A minibinder against non-specific lipid-transfer protein B

The target is non-specific lipid-transfer protein B from fabids.

Target sequence: VNCGQVNKALSSCVPFLTGFDTTPSLTCCAGVMELKRLAPTVKDKRIACECVKTAAARYPNIREDAASSLPYKCGVVINVPISKTTNCHEIN

Starting binder: PPFHIYFDRLMNGEDYEEVREEFARFLRRLQEEKGMSQKRVDEALQNLEIFYEDLLEAEREAQ

Modelled complex:
């Protein structure tokens, strides 16, 4: 997986993650499912984690509460944290 | 409309300048009608621009 793929998958989630939309869209949730598919191995999960952190640093006001709740709100179980602050090296 | 619609339109290949102009008008209306701060208007536009730059980078890498 590469950061282009990760960023594309989560792109519709940006308005939710920054607090402009109150719920993740269906397109956003489909992107969360795609992110899960893109990262089947531990190596891919660590790469995706770093991609998310890099992208999040560029946007103003990513809400950590929105980011942490996103998989739950979409009904997706994913082992890739969506967060600015994750220690990606600790992902198993 | 929800904010994500403008991001989706860019992903679907619509022209950036057209989408951005429409988004800016939408944000101006929210500012006037719902009291959205200028700071939040600026942040929303910046989010769209950052997203578009990432789209362009992804397209370049795929070619």
């Amino acid at each position: 997986v590469n950061c282009g793929q990760v960023n594309k998958a989560l792109s519709s989630c940006v308005p939710f993650l920054t607090g402009f939309d109150t719920t993740p869209s269906l397109t956003c949730c489909a992107g969360v499912m795609e992110l899960k598919r893109l990262a089947p191995t531990v190596k891919d999960k660590r790469i995706a984690c770093e991609c998310v952190k890099t992208a999040a640093a560029r946007y103003p006001n990513i809400r950590e509460d929105a980011a942490s709740s996103l998989p739950y709100k979409c009904g997706v179980v994913i082992n890739v944290p969506i967060s600015k602050t994750t220690n990606c090296h600790e992902i198993n | 409309p929800p904010f994500h619609i403008y991001f989706d339109r860019l992903m679907n290949g619509e022209d950036y300048e057209e989408v951005r102009e429409e988004f800016a008008r939408f944000l101006r209306r929210l500012q006037e009608e719902k009291g959205m701060s200028q700071k939040r208007v600026d942040e929303a536009l910046q989010n769209l621009e950052i997203f578009y730059e990432d789209l362009l980078e992804a397209e370049r890498e795929a070619q």

All structures and outcomes described here are computed predictions, not measurements, and real binding may differ.

The first trial makes the mutation N47F in the binder's third helix, and predicted binding holds steady. The asparagine hydrogen-bonds to target T18 and rests against V14 and Y59. Phenylalanine gives up that bond but spreads over target T18, F20 and P60 as well, while some contacts of the binder's first helix are lost. The gains and losses may cancel, and the starting binder remains the parent sequence.

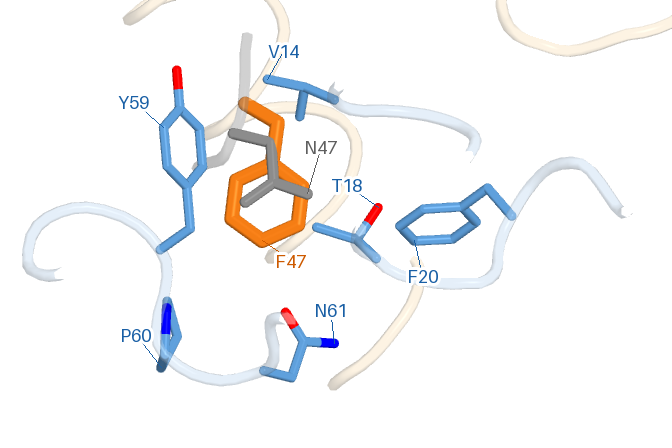
N47F with target V14, T18, F20, Y59, P60 and N61, showing the old side chain in gray, the new one in orange and target residues in blue. The close-ups each come from a single predicted structure, whose polar contacts are dashed; the description keeps to bonds found in a majority of the models.

It would seem that F3H and D8E, together in the first helix, leave predicted affinity higher. Histidine keeps the phenylalanine's packing against target P15 and F20 and its backbone hydrogen bond to D21, though it no longer packs against that aspartate. The longer glutamate keeps a hydrogen bond to target S12 and also reaches T27, bonding to it and lying against it. Neither mutation can be credited alone, and both enter the parent sequence.

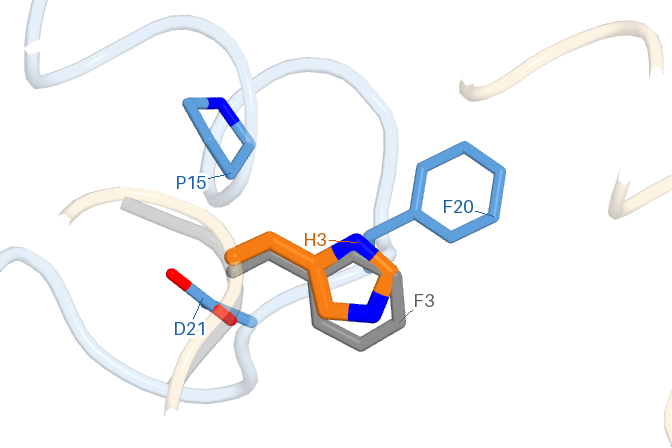
F3H with target P15, F20 and D21.

Pairing H3L with Q46E in the third helix sharply lowers predicted affinity. Leucine keeps the histidine's contacts with target P15, F20 and D21, and binder residue 46 only grazes target P60 in either form. The contacts do not explain the loss, and the pair is dropped.

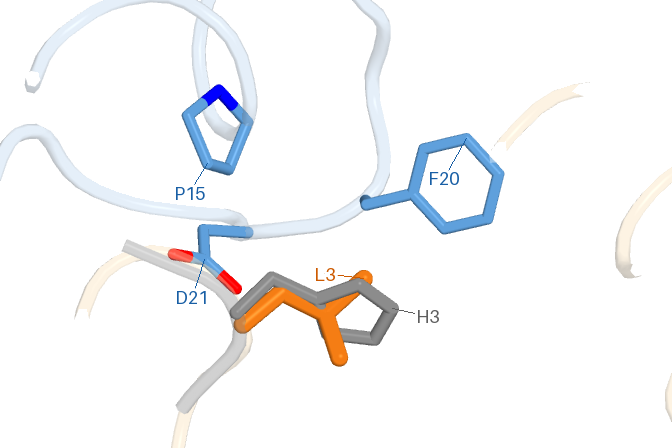
H3L with target P15, F20 and D21.

The N47Y variant is predicted to bind far less strongly than the parent sequence. The asparagine bonds to target T18 and touches Y59, whereas the variant cannot be placed reliably on the target. Since phenylalanine is tolerated here in the starting binder, ring size alone is an unlikely cause; the added hydroxyl or the changed parent sequence may matter. N47 stays.

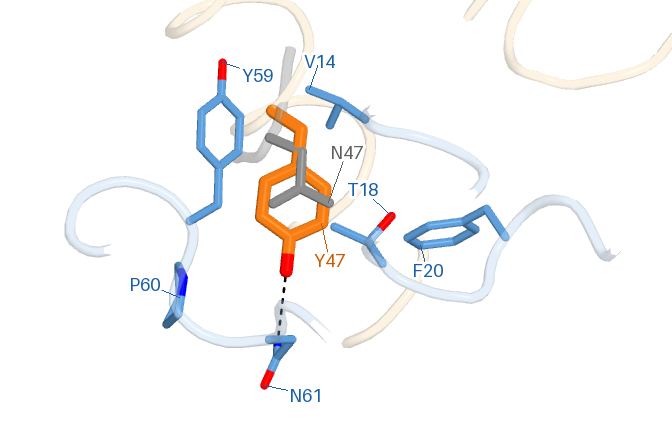
N47Y with target V14, T18, F20, Y59, P60 and N61.

After A44G in the third helix, the modelled interface is plausibly less stable. The alanine's methyl group sits against target F20, which glycine hardly reaches. Losing this small nonpolar contact probably contributes, as may glycine's poor tendency to form a helix. The alanine is kept.

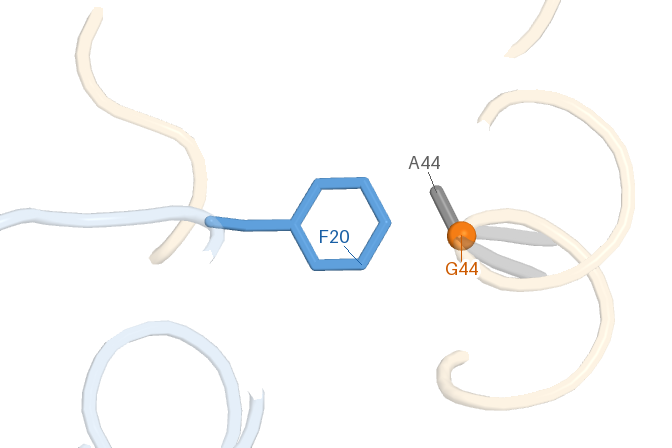
A44G with target F20.

With H4Y in the first helix and A44E in the third, predicted binding weakens greatly. In the parent sequence, H4 makes a backbone hydrogen bond to target D21 and touches S25, while binder A44 meets target F20. The variant has no dependable bound arrangement. A charge beside the target's aromatic ring could be costly, as could a larger ring at binder position 4, but the trial cannot separate them. Neither is retained.

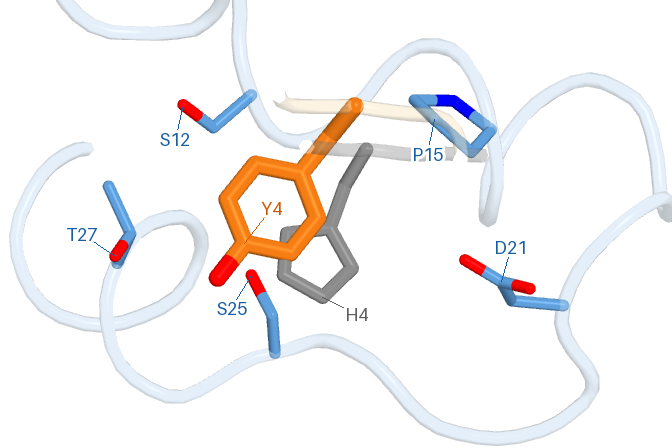
H4Y with target S12, P15, D21, S25 and T27.

It would seem that F7N, in the first helix, leaves predicted affinity lower. Phenylalanine covers target V14 and P15; asparagine reaches only P15, and the hydrogen bond from binder N47 to target T18 also disappears. A small polar amide appears to be a poor match for this nonpolar patch, and F7 remains.

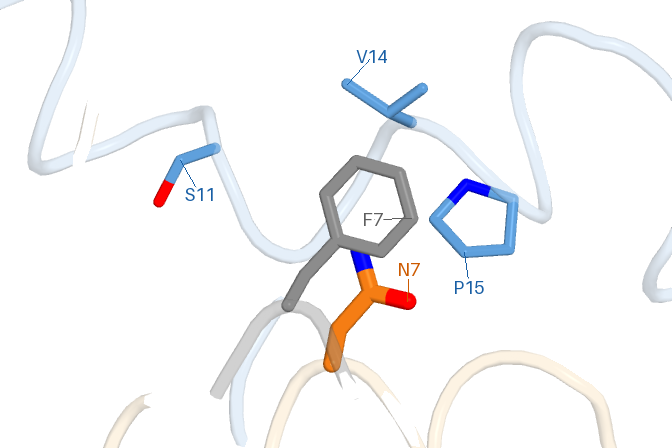
F7N with target S11, V14 and P15.

The mutation P2A, in the loop at the binder's N terminus, keeps predicted affinity about the same. Proline and alanine both merely brush target D21. Binder H3 gains packing against that aspartate, and binder R40 gains a hydrogen bond to the backbone of target G19, without evident benefit. The parent sequence is unchanged.

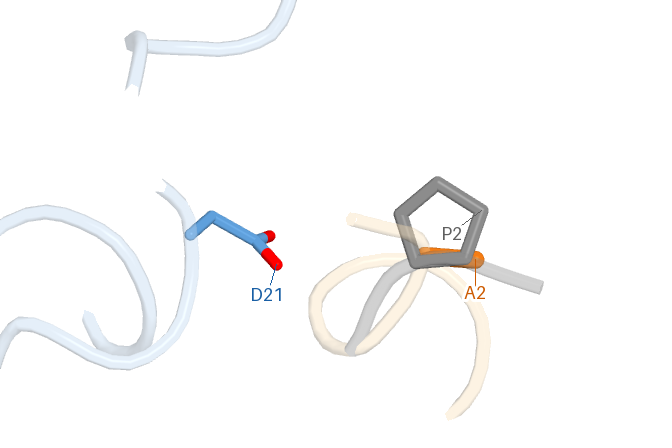
P2A with target D21.

The D54L variant, altered in the third helix, is predicted to bind more strongly than the parent sequence. Aspartate forms a salt bridge with target R58. Leucine instead lies against target R58 and Y59, and binder E57 takes up a salt bridge to the arginine. An arginine offers a hydrocarbon stem as well as a charged tip, so the binder may be gaining nonpolar contact while preserving charge pairing. D54L is carried forward.

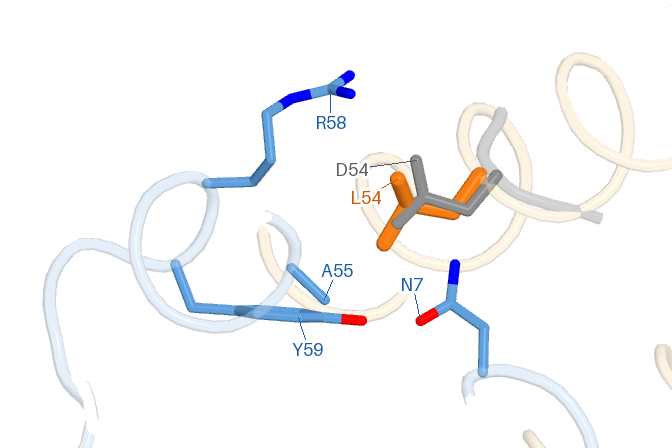
D54L with target N7, A55, R58 and Y59.

After Q46E alone, the modelled interface is plausibly as stable as before. Glutamate rests more fully against target P60 than glutamine does, but gains no partner for its charge, and it is not adopted. Its neutrality points to H3L as the likelier cause of the earlier paired loss, although the parent sequence now differs.

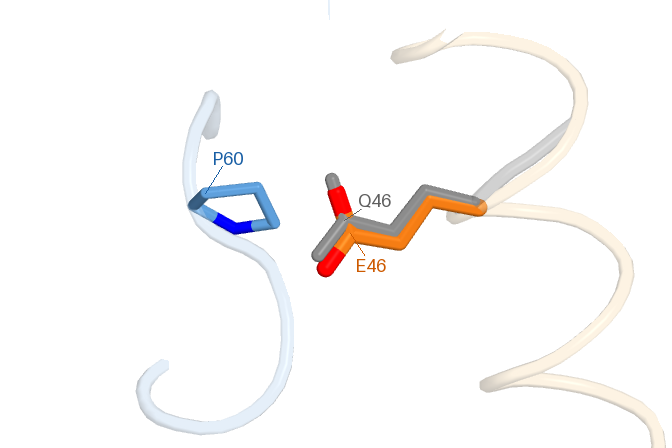
Q46E with target P60.

With E43Y in the third helix, predicted binding holds steady. Glutamate touches target F20, and tyrosine extends to P60 as well. An aromatic ring can pack well against proline, yet the extra contact brings no clear advantage here. E43 stays.

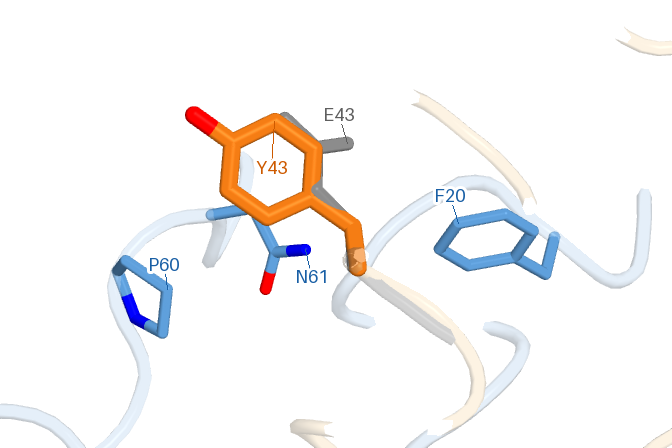
E43Y with target F20, P60 and N61.

The charge reversal E8R seems to leave predicted affinity where it was. Glutamate bonds to and lies against target S12 and T27, while arginine does so only with T27. A hydroxyl group can either donate or accept a hydrogen bond, which may explain why both charges serve. The parent sequence keeps E8.

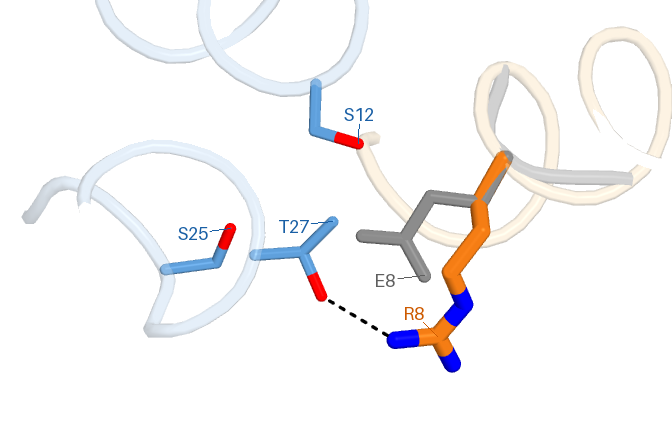
E8R with target S12, S25 and T27.

The mutation H3W lowers this binder's predicted affinity by a wide margin. Tryptophan still meets target P15 and F20, but the backbone hydrogen bonds from binder residues 3 and 4 to target D21 are lost. Binder H4 shifts from target S25 to S12 and T27, binder F7 leaves target P15, and binder M11 reaches target S11. The bulky indole seems to push the first helix out of its seat, and H3 is retained.

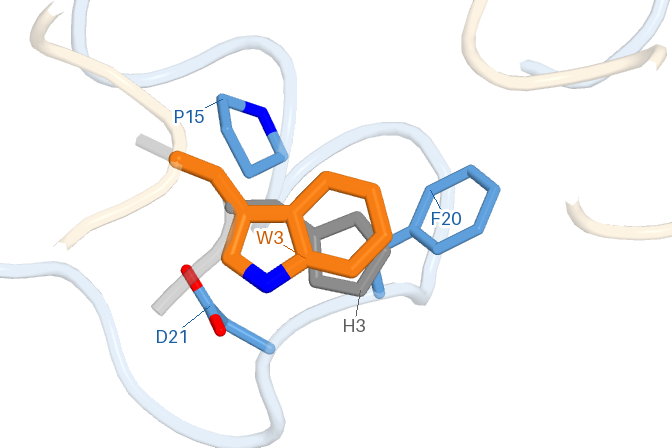
H3W with target P15, F20 and D21.

The F51A variant, altered in the third helix, is expected to bind more strongly than the parent sequence. Phenylalanine rests on target S11, whereas alanine only skims S11 and Y59. Elsewhere, binder M11 now meets target S11 and binder A58 meets target G4, though binder E8 loses its hydrogen bond to target S12. Removing the ring may let the neighbouring helical surfaces settle more comfortably against the target. F51A joins the parent sequence.

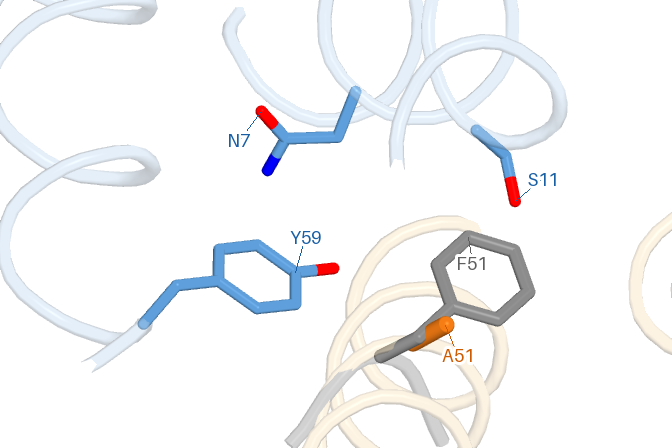
F51A with target N7, S11 and Y59.

After Q46E together with the reversion L54D, the modelled interface is plausibly as stable as before. Binder residue 46 stays against target P60. At binder position 54, leucine's packing against target R58 and Y59 gives way to a salt bridge with R58, while contact with target N7 persists and binder E57 loses its own bridge. Hydrogen bonds also rearrange: binder E8 regains target S12, and binder E43 replaces N47 as the partner of target N61. Leucine's earlier advantage may therefore depend on its surroundings, including binder residues 46 and 51. The pair is not adopted.

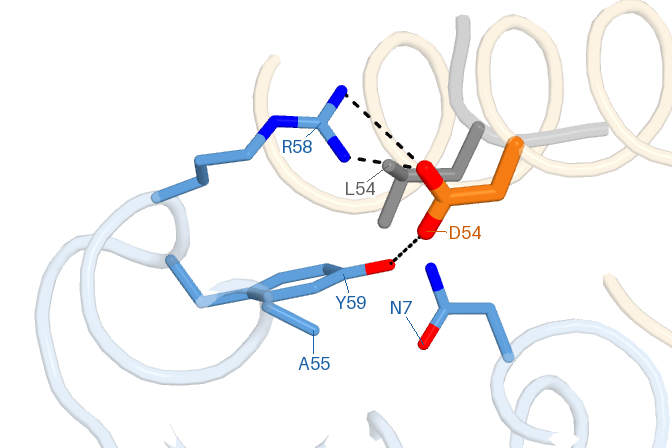
L54D with target N7, A55, R58 and Y59.

With E43L and L54K, predicted binding weakens severely. In the parent sequence, E43 touches target F20 and binder L54 lies against target N7, R58 and Y59; the variant yields no trustworthy placement to compare. Lysine would bring a positive charge close to target R58, making repulsion a reasonable suspicion, but E43L cannot be cleared. Both are dropped.

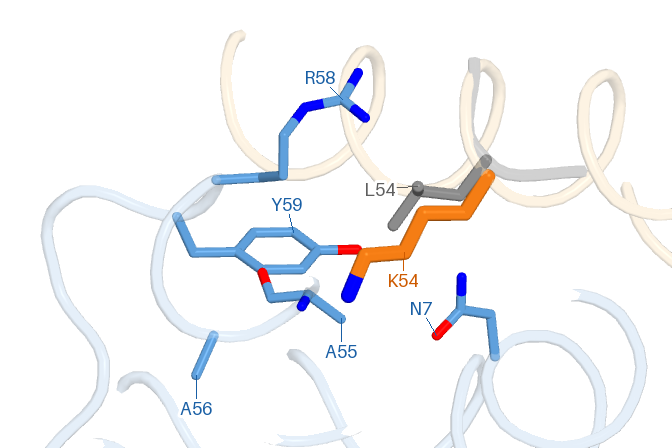
L54K, with the variant laid onto the parent sequence's pose, beside target N7, A55, A56, R58 and Y59.

It would seem that E21R, in the second helix, leaves predicted affinity where it was. Neither side chain makes lasting contact with the target, which probably explains why reversing the charge matters so little. The binder keeps E21.

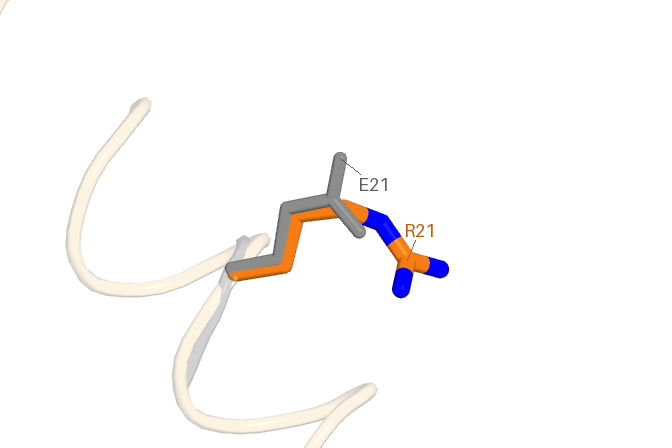
E21R, with no target residue near enough to be drawn.

Placing a charge in the N-terminal loop with P2K keeps predicted affinity essentially unchanged. Like proline, lysine makes only glancing contact with target D21, and no salt bridge appears despite the opposite charges. The mutation is not carried forward.

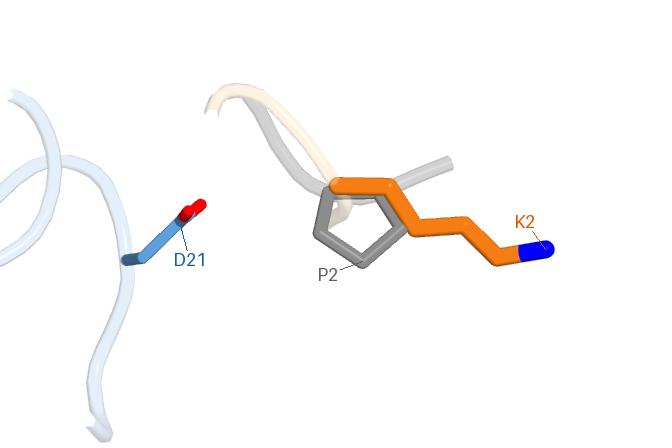
P2K with target D21.

The best design overall carries F3H, D8E, F51A and D54L. It is predicted to bind far better than the starting binder, and its interface is modelled with confidence.

Final binder: PPHHIYFERLMNGEDYEEVREEFARFLRRLQEEKGMSQKRVDEALQNLEIAYELLLEAEREAQ

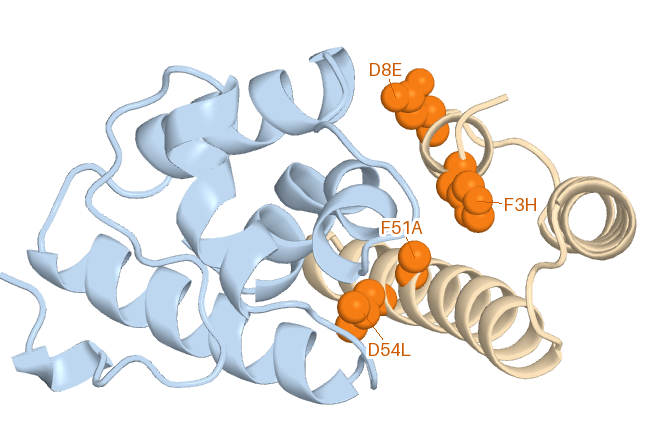
The whole final complex, with the target in pale blue, the binder in pale orange and the side chains that differ from the start as orange spheres.

The predictions favor a binder that covers the target's nonpolar V14, P15 and F20 and makes hydrogen bonds around them. In the binder's first helix, this means histidines at positions 3 and 4, with backbone bonds to target D21, and a large nonpolar residue such as phenylalanine at 7. Binder position 8 accepts a long polar side chain of either charge that reaches target T27. Binder M36, R40, E43 and A44 gather around target F20, with alanine preferred to glycine at 44. Binder N47 bonds to target T18 and N61, although phenylalanine does about as well there in the starting binder.

Farther along the third helix, the predictions favor a small residue at binder position 51 and a mixed surface against target R58 and Y59: nonpolar packing from binder I50 and L54, and salt bridges to the arginine from binder E53 and E57. Aspartate at 54 is a comparable alternative alongside binder A51 and E46, and positions 2 and 21 are indifferent to the mutations tried. The predictions argue against tryptophan and probably leucine at binder position 3, asparagine at 7, glycine at 44 and tyrosine at 47. They also disfavor H4Y with A44E and E43L with L54K, though the blame within each pair remains unassigned.